# Changing a minibinder against Rad50

The target is the DNA double-strand break repair Rad50 ATPase from Bacilli.

Target sequence: MDKQRQLLLKLENLDNDFNRKRRQLDEAMDDASQEKWRFHQELENLSEQIRYIHQKRDYEASEDLQKAYHLISSIQEEGDWKVKNTLTKLENEHEEHQALYKKQVNSYEEELHQLKKDRDL

Starting minibinder: MISVIEEAKEAIKLLRIYIILLRILERLFIKRLENNDDDDDDDDDDDEEQKDELSKVIELLEIMSDGGSNGDAIEEIEEKAKKLEEIEI

In silico complex, binder last:
């Protein structure tokens, strides 16, 4: 009796914890994807400005523009790597968490099944 | 060990700093075009201010490129980037 109630409570707590962490992971993935989109919009805006400058000016006329091009390339590489790495880690954590949840649910349900059999005997 | 969610929050802050730096760089490109259209305004103060802003962007990027820095420094960098963006707006 008390053991059956404890297992049912553990299942309820497990479900609540799973749903909470799932929402946190979903929110983090949405936030990262939104920032990725904003980052790419700024990169696209700069690409348009660079094309406009190339059409109107001699590219070699400004050493400061050359430095700015290198900075933009560096920002793009670092930002792309960071957001890709972050989304991959979040996706892996989401999959790992779901697999752990399923394993724990199966374990508790098996214990409940055995308790029910033992009680009936 | 830092949770994946905390790492994601730090990465999002880093991207926000990059977006601010990209907006500053875009502004510097626009100012360069406007100065060329207005040849009578050869203002040394404008050129020195533009070079100073570029140096501050480079400094922030070098701090961020130390890669192994801590997350505490990221909030200081974000504040500096926001102040730099605000000066021209």
């Amino acid at each position: 009796m008390d053991k059956q109630r404890q297992l049912l409570l553990k299942l309820e707590n497990l479900d609540n914890d799973f749903n909470r962490k799932r929402r946190q992971l979903d929110e983090a993935m949405d936030d990262a994807s939104q920032e990725k989109w904003r980052f790419h919009q700024e990169l696209e805006n700069l690409s348009e400005q660079i094309r406009y400058i190339h059409q109107k000016r001699d590219y070699e006329a400004s050493e400061d523009l050359q430095k700015a091009y290198h900075l933009i390339s560096s920002i793009q590489e670092e930002g792309d790597w960071k957001v890709k790495n972050t989304l991959t880690k979040l996706e892996n954590e989401h999959e790992e968490h779901q697999a752990l949840y399923k394993k724990q649910v199966n374990s508790y349900e098996e214990e409940l099944h055995q308790l029910k059999k033992d009680r009936d005997l | 060990m830092i949770s994946v969610i905390e790492e994601a929050k730090e990465a999002i802050k880093l991207l926000r700093i990059y977006i601010i730096l990209l907006r500053i760089l875009e502004r510097l490109f626009i100012k360069r075009l406007e100065n060329n259209d207005d040849d009578d305004d050869d203002d040394d103060d404008d050129d020195e201010e533009q070079k100073d802003e570029l140096s501050k962007v480079i400094e922030l990027l070098e701090i961020m490129s130390d890669g192994g820095s801590n997350g505490d420094a990221i909030e200081e960098i974000e504040e500096k980037a926001k102040k730099l963006e605000e000066i021209e707006i």

Nothing here is measured in a lab: every structure and every outcome is a computer prediction.

## 1. What does S65→I do to the starting design?

Predicted binding stays about the same, so the starting sequence remains the working design. S65, in the binder's second helix, has no lasting contact with the target, whereas isoleucine rests against target S74 and I75. Neighboring contacts are both gained and lost, which may explain why the extra nonpolar surface brings no net benefit.

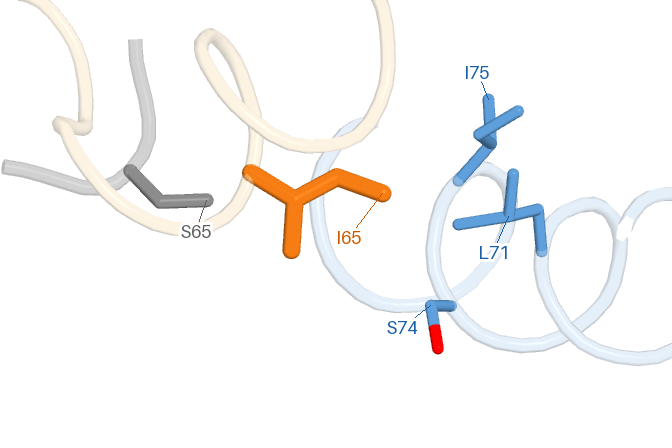
S65→I beside target L71, S74 and I75, with the old side chain in gray, the new one in orange and the target's residues in blue. Only one of the repeated predictions is pictured each time, with dashes for its possible hydrogen bonds; a bond that most other predictions lack is treated as absent in the text.

## 2. How does A8→Y/E26→S/F29→V fare?

This mutant is computed to be neutral and is set aside. All three changes lie in the binder's first helix. Y8 keeps alanine's contact with target L90, reaches target A28, A32 and T86, and hydrogen-bonds to target D31. Farther along, S26 only grazes the target, and V29 retains just I53 and L65 from the broad target patch that phenylalanine covers. Gains at one end may offset losses at the other.

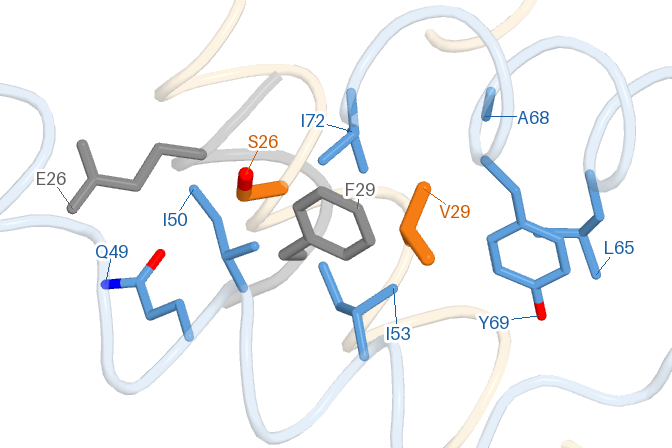
F29→V and E26→S with target Q49, I50, I53, L65, A68, Y69 and I72.

## 3. What happens with R23→L?

It is predicted to diminish binding greatly and is dropped. R23, midway along the binder's first helix, lies against target E42 and forms a salt bridge with it. Leucine still touches that glutamate but cannot pair with its charge, and binder I19 and L22 also lose some packing. The positive charge therefore seems to be the important feature.

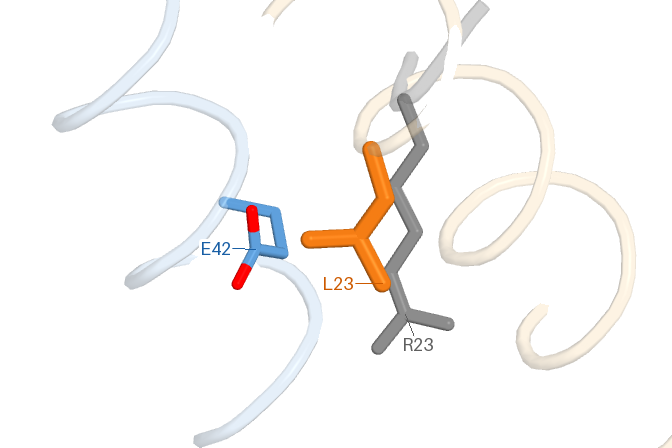
R23→L next to target E42.

## 4. How does I12→H affect the design?

The modelled interaction gets weaker, so isoleucine stays. Both side chains reach from the first helix to target D31, A32 and E35, and histidine adds a hydrogen bond to the backbone of target A32. However, binder R16, one turn away, loses its packing and salt bridge with target E35. The new bond may be worth less than that lost pairing.

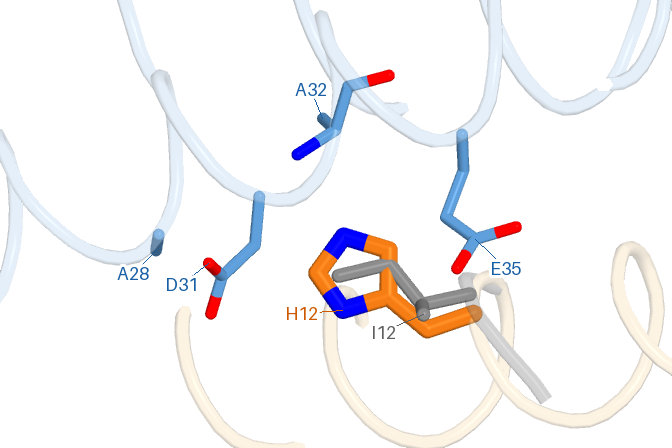
I12→H among target A28, D31, A32 and E35.

## 5. What comes of N36→Q?

It is expected neither to help nor to hurt, and is not kept. Binder N36, near the end of the first helix, only brushes target R57. Glutamine offers the same amide on a longer arm and makes the same glancing contact.

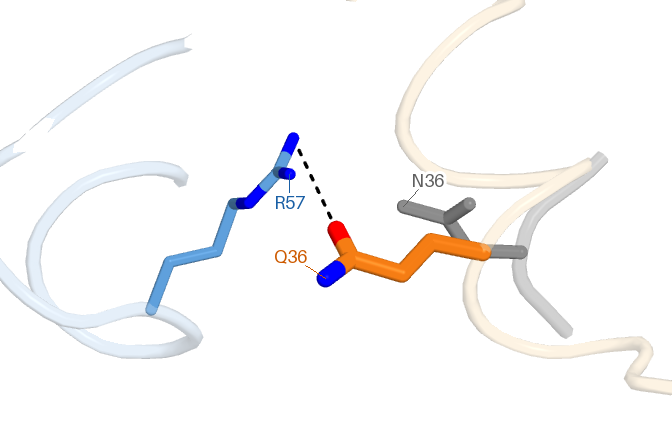
N36→Q near target R57.

## 6. What is the effect of L22→Q?

The result is a large predicted loss, and the mutant is discarded. L22, in the binder's first helix, nestles among target F39, E42, L43, L46, I72 and I75, a mostly hydrophobic set. The mutant cannot be placed reliably on the target, so its contacts are unknown. A likely cause is the cost of burying a polar amide among oily side chains.

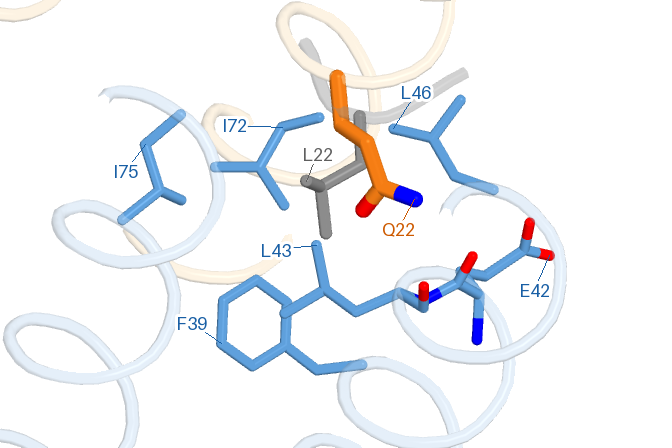
L22→Q with target F39, E42, L43, L46, I72 and I75.

## 7. How does N36→K turn out?

The modelled interaction is essentially unchanged, and the working design keeps asparagine. Its faint contact with target R57 gives way to no stable contact for lysine. Binder E26 picks up a hydrogen bond to target N45, with no evident benefit.

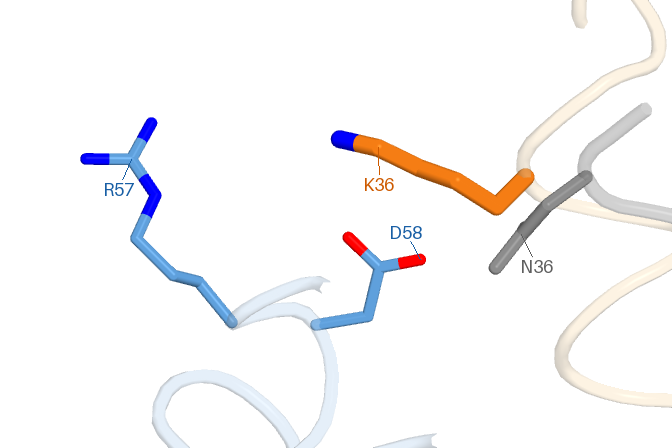
N36→K near target R57 and D58.

## 8. What does L25→F do?

It is predicted to boost binding, and this mutant becomes the working design. Binder L25, in the first helix, touches only target L71, while phenylalanine spans target L46, A68 and L71. Elsewhere, binder F29 and I30 gain contacts as L15 and Y18 give some up. The larger ring probably fills the hydrophobic space between the target's helices more completely.

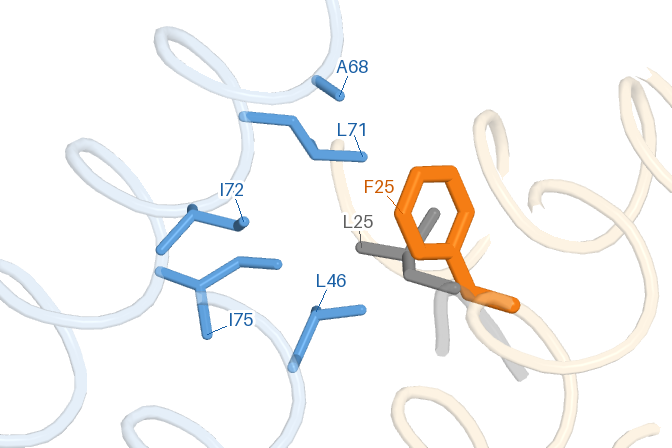
L25→F among target L46, A68, L71, I72 and I75.

## 9. What happens with I58→F?

The change is computed to be unfavorable and is left out. In the working design, I58 on the second helix just skims target L71. Phenylalanine lies against target K67 and L71, but binder F25 loses target L71 and binder L22 loses target I75. The new ring may compete for a surface that the first helix already uses.

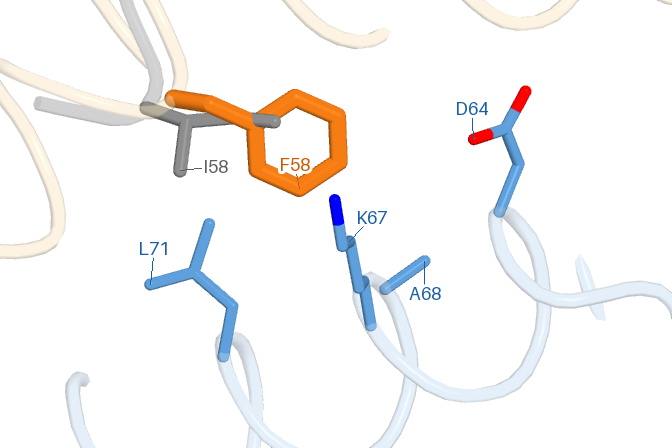
I58→F with target D64, K67, A68 and L71.

## 10. How does L22→H/R23→Q/M64→R fare?

The modelled interaction gets much weaker, and none of the changes is kept. Beforehand, binder L22 sits against target F39, E42, L43 and I75, binder R23 pairs with target E42, and M64 on the second helix grazes target E78. No trustworthy arrangement emerges for the mutant. Earlier losses at positions 22 and 23 make both suspects, but this mutant cannot divide the blame among its three changes.

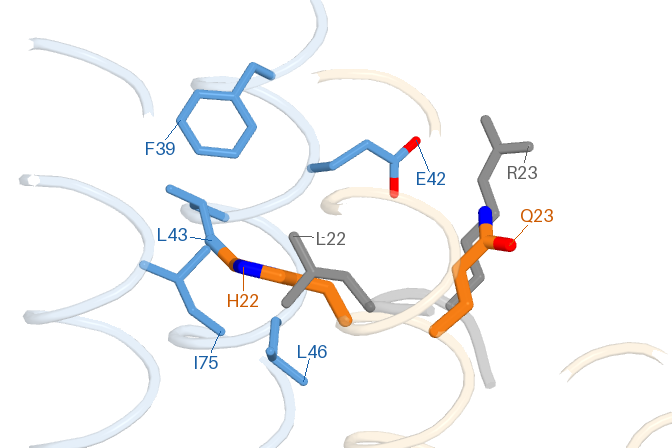
L22→H and R23→Q with target F39, E42, L43, L46 and I75.

## 11. What comes of I12→V/I24→T/L33→A?

There is no clear predicted gain or loss, so these first-helix changes are passed over. V12 meets target D31, A32 and E35 just as isoleucine does, and binder position 24 stays off the interface. A33 still touches target I53, although the backbone hydrogen bond to target R57 disappears. Smaller side chains seem acceptable here because the packing largely survives.

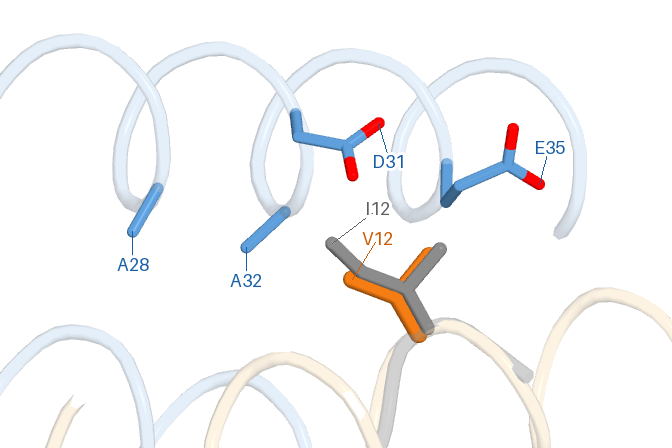
I12→V beside target A28, D31, A32 and E35.

## 12. How does E26→Q affect the design?

It is computed to be neutral, and glutamate stays. Binder E26, in the first helix, touches target L46 and hydrogen-bonds to target N45, but lies close to the similarly charged target E42. Glutamine keeps the packing while removing both the like-charge pairing and the hydrogen bond. The two effects may cancel, or both may be small.

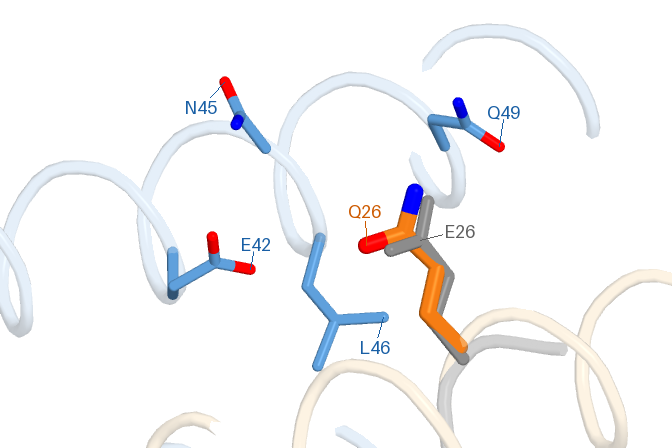
E26→Q with target E42, N45, L46 and Q49.

## 13. What is the effect of D37→H?

Predicted binding holds about level, and the change is not adopted. D37, at the end of the binder's first helix, forms a salt bridge with target R57, while histidine finds no regular partner. This bridge at the rim seems dispensable, perhaps because surrounding water screens the charges.

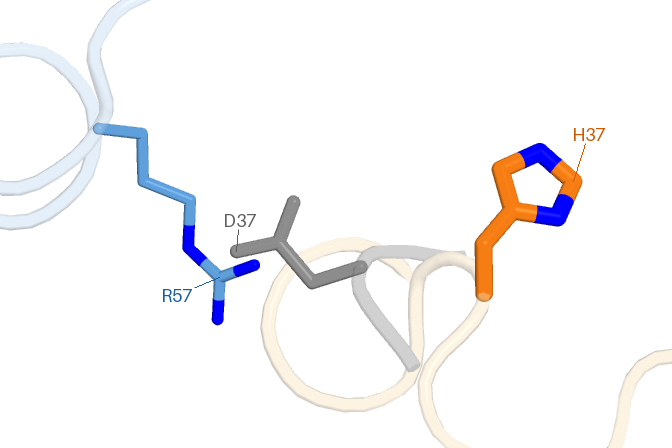
D37→H next to target R57.

## 14. How does I19→M turn out?

It is expected to make little difference, so the working design stands. Either side chain reaches from the first helix to target R38, F39 and E42, and in the mutant binder L15 regains contact with target G79. One medium-sized nonpolar residue appears to serve as well as the other.

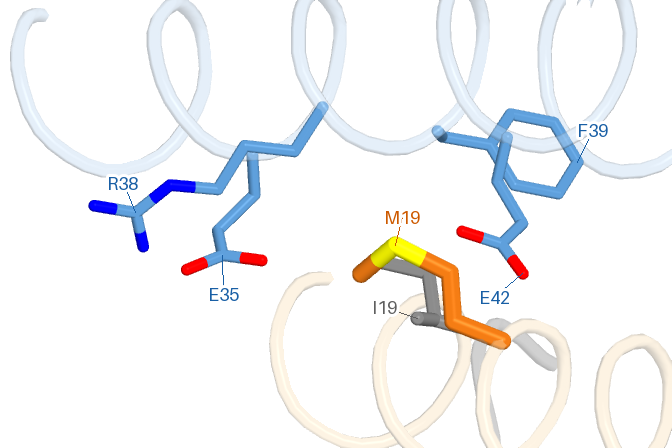
I19→M among target E35, R38, F39 and E42.

## 15. What happens with L14→M/Y18→F/S65→I?

The modelled interaction gets stronger, and all three changes enter the working design. On the first helix, M14 keeps leucine's contact with target K82, while F18 keeps tyrosine's contacts with target F39 and I75 and adds target E78. On the second, I65 settles against target S74 and I75, which serine only brushes. Binder L15 also picks up target G79.

Removing two hydroxyl groups may suit the nonpolar surface around target I75. Still, no single change can take the credit, and S65→I alone is computed to be neutral in the starting design.

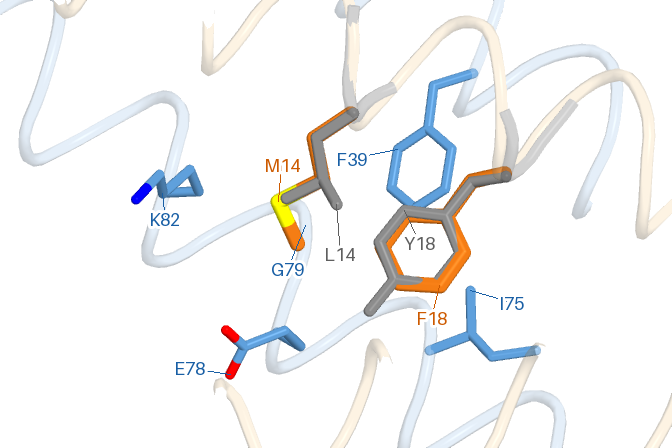
Y18→F and L14→M with target F39, I75, E78, G79 and K82.

## 16. What does V4→P/L33→S/G71→A do?

Predicted binding hardly moves, and the mutant is set aside. Binder P4 keeps valine's contacts with target K89 and L90 and adds target E93. Proline is often tolerated in a helix's first turn, where this one sits. Binder S33 still meets target I53 and hydrogen-bonds to target R57, replacing a backbone bond. Position 71, in the binder's third helix, has no consistent target contact either way.

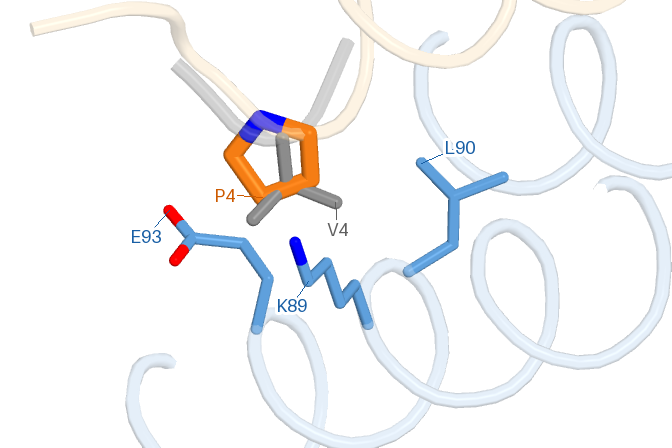
V4→P beside target K89, L90 and E93.

## 17. How does R16→L/F29→W/L61→A fare?

The combination is expected to hurt binding badly and is dropped. On the first helix, L16 gives up arginine's salt bridge with target E35 and scarcely reaches it, while W29 retains target I50, L65 and A68 but loses target D64. On the second, A61 keeps target L71 but no longer reaches target I75.

New contacts at binder M1 do not make up the difference. The missing salt bridge, the bulkier ring and the shortened side chain could each contribute, since none of these changes is tested alone.

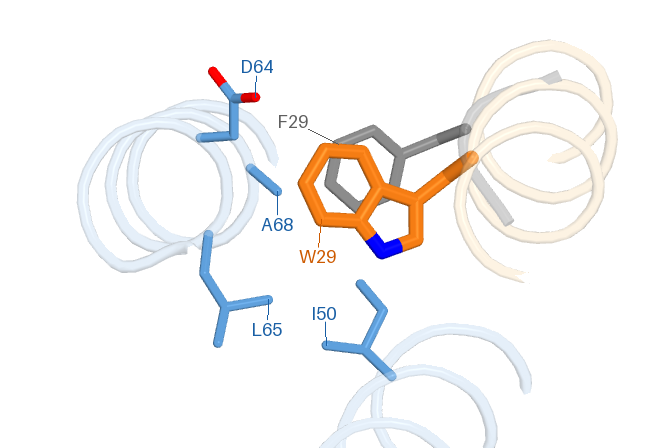
F29→W with target I50, D64, L65 and A68.

## 18. What comes of M64→R on its own?

It is computed to be strongly unfavorable, so methionine stays. Both side chains, on the binder's second helix, only graze target E78. Binder E26 loses its hydrogen bond to target N45, but E26→Q loses that bond with no predicted penalty. The contacts do not explain this result.

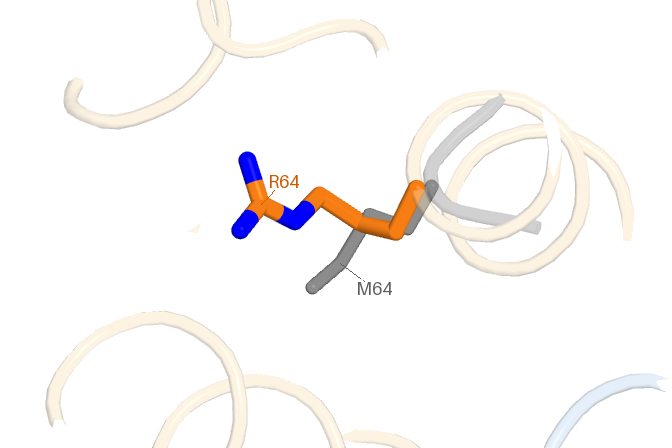
M64→R, with no target residue close enough to be drawn.

## 19. What does N36→Q do in the present working design?

The modelled interaction again stays about the same, and the change is not kept. Binder N36 lightly touches target R57 and D64, and the longer glutamine forms a hydrogen bond to target D64. As with binder D37, a polar contact at this end of the first helix seems to count for little.

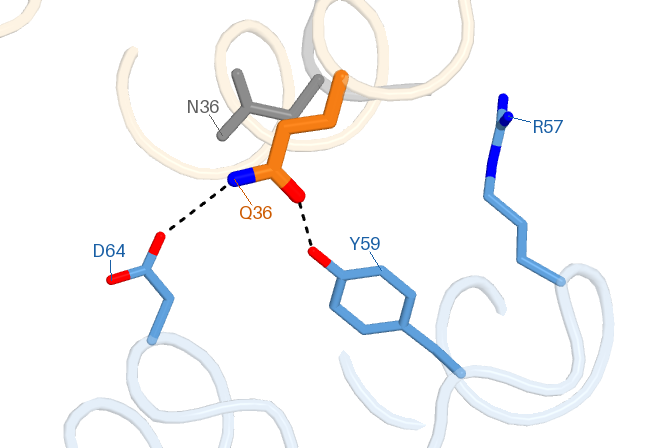
N36→Q near target R57, Y59 and D64.

## Which design comes out best?

The best predicted binder is mutant 15, which differs from the start by L14→M/Y18→F/L25→F/S65→I. Its interface is modelled with confidence, and it is expected to bind better than the starting design.

Final sequence: MISVIEEAKEAIKMLRIFIILLRIFERLFIKRLENNDDDDDDDDDDDEEQKDELSKVIELLEIMIDGGSNGDAIEEIEEKAKKLEEIEI

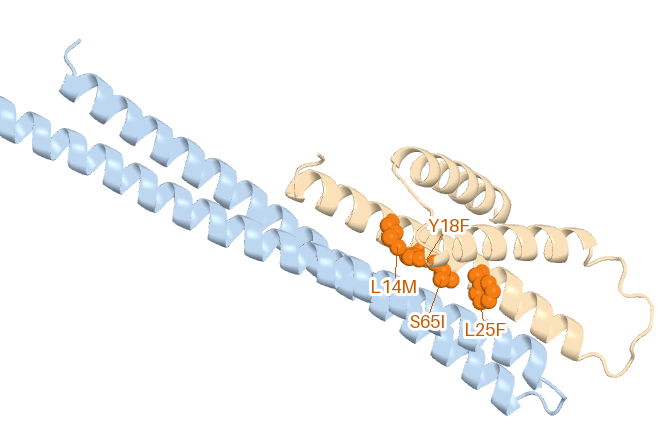
The whole final complex, with the target in pale blue, the binder in pale orange and the side chains that differ from the start as orange spheres.

## What does this target want from a binder?

The predictions favor a long helix that lays a hydrophobic stripe along the target's helices. At its center is binder L22, facing target F39, L43 and I75 and flanked by binder L15, F18, I19 and F29. Phenylalanine is favored over leucine at binder position 25, against target L46 and L71. The second helix adds nonpolar L61 and I65 around target I75, with binder M14, F18 and I65 supported only as a set.

Beside the stripe, the predictions favor arginine at binder position 23 to pair with target E42. Binder R16 probably plays a similar part at target E35: both mutants that lose this bridge show predicted losses, though neither isolates it. Binder position 12 suits isoleucine or valine, and position 19 accepts isoleucine or methionine. Toward the ends of the helix, binder positions 4, 33, 36 and 37 tolerate the changes tried without a predicted gain.

The predictions argue against a polar residue at binder position 22, losing the charge at 23, histidine at 12, phenylalanine at 58 and, for unclear reasons, arginine at 64. They also suggest weighing each new contact against what its neighbors lose, since added packing or an extra hydrogen bond can accompany weaker predicted binding.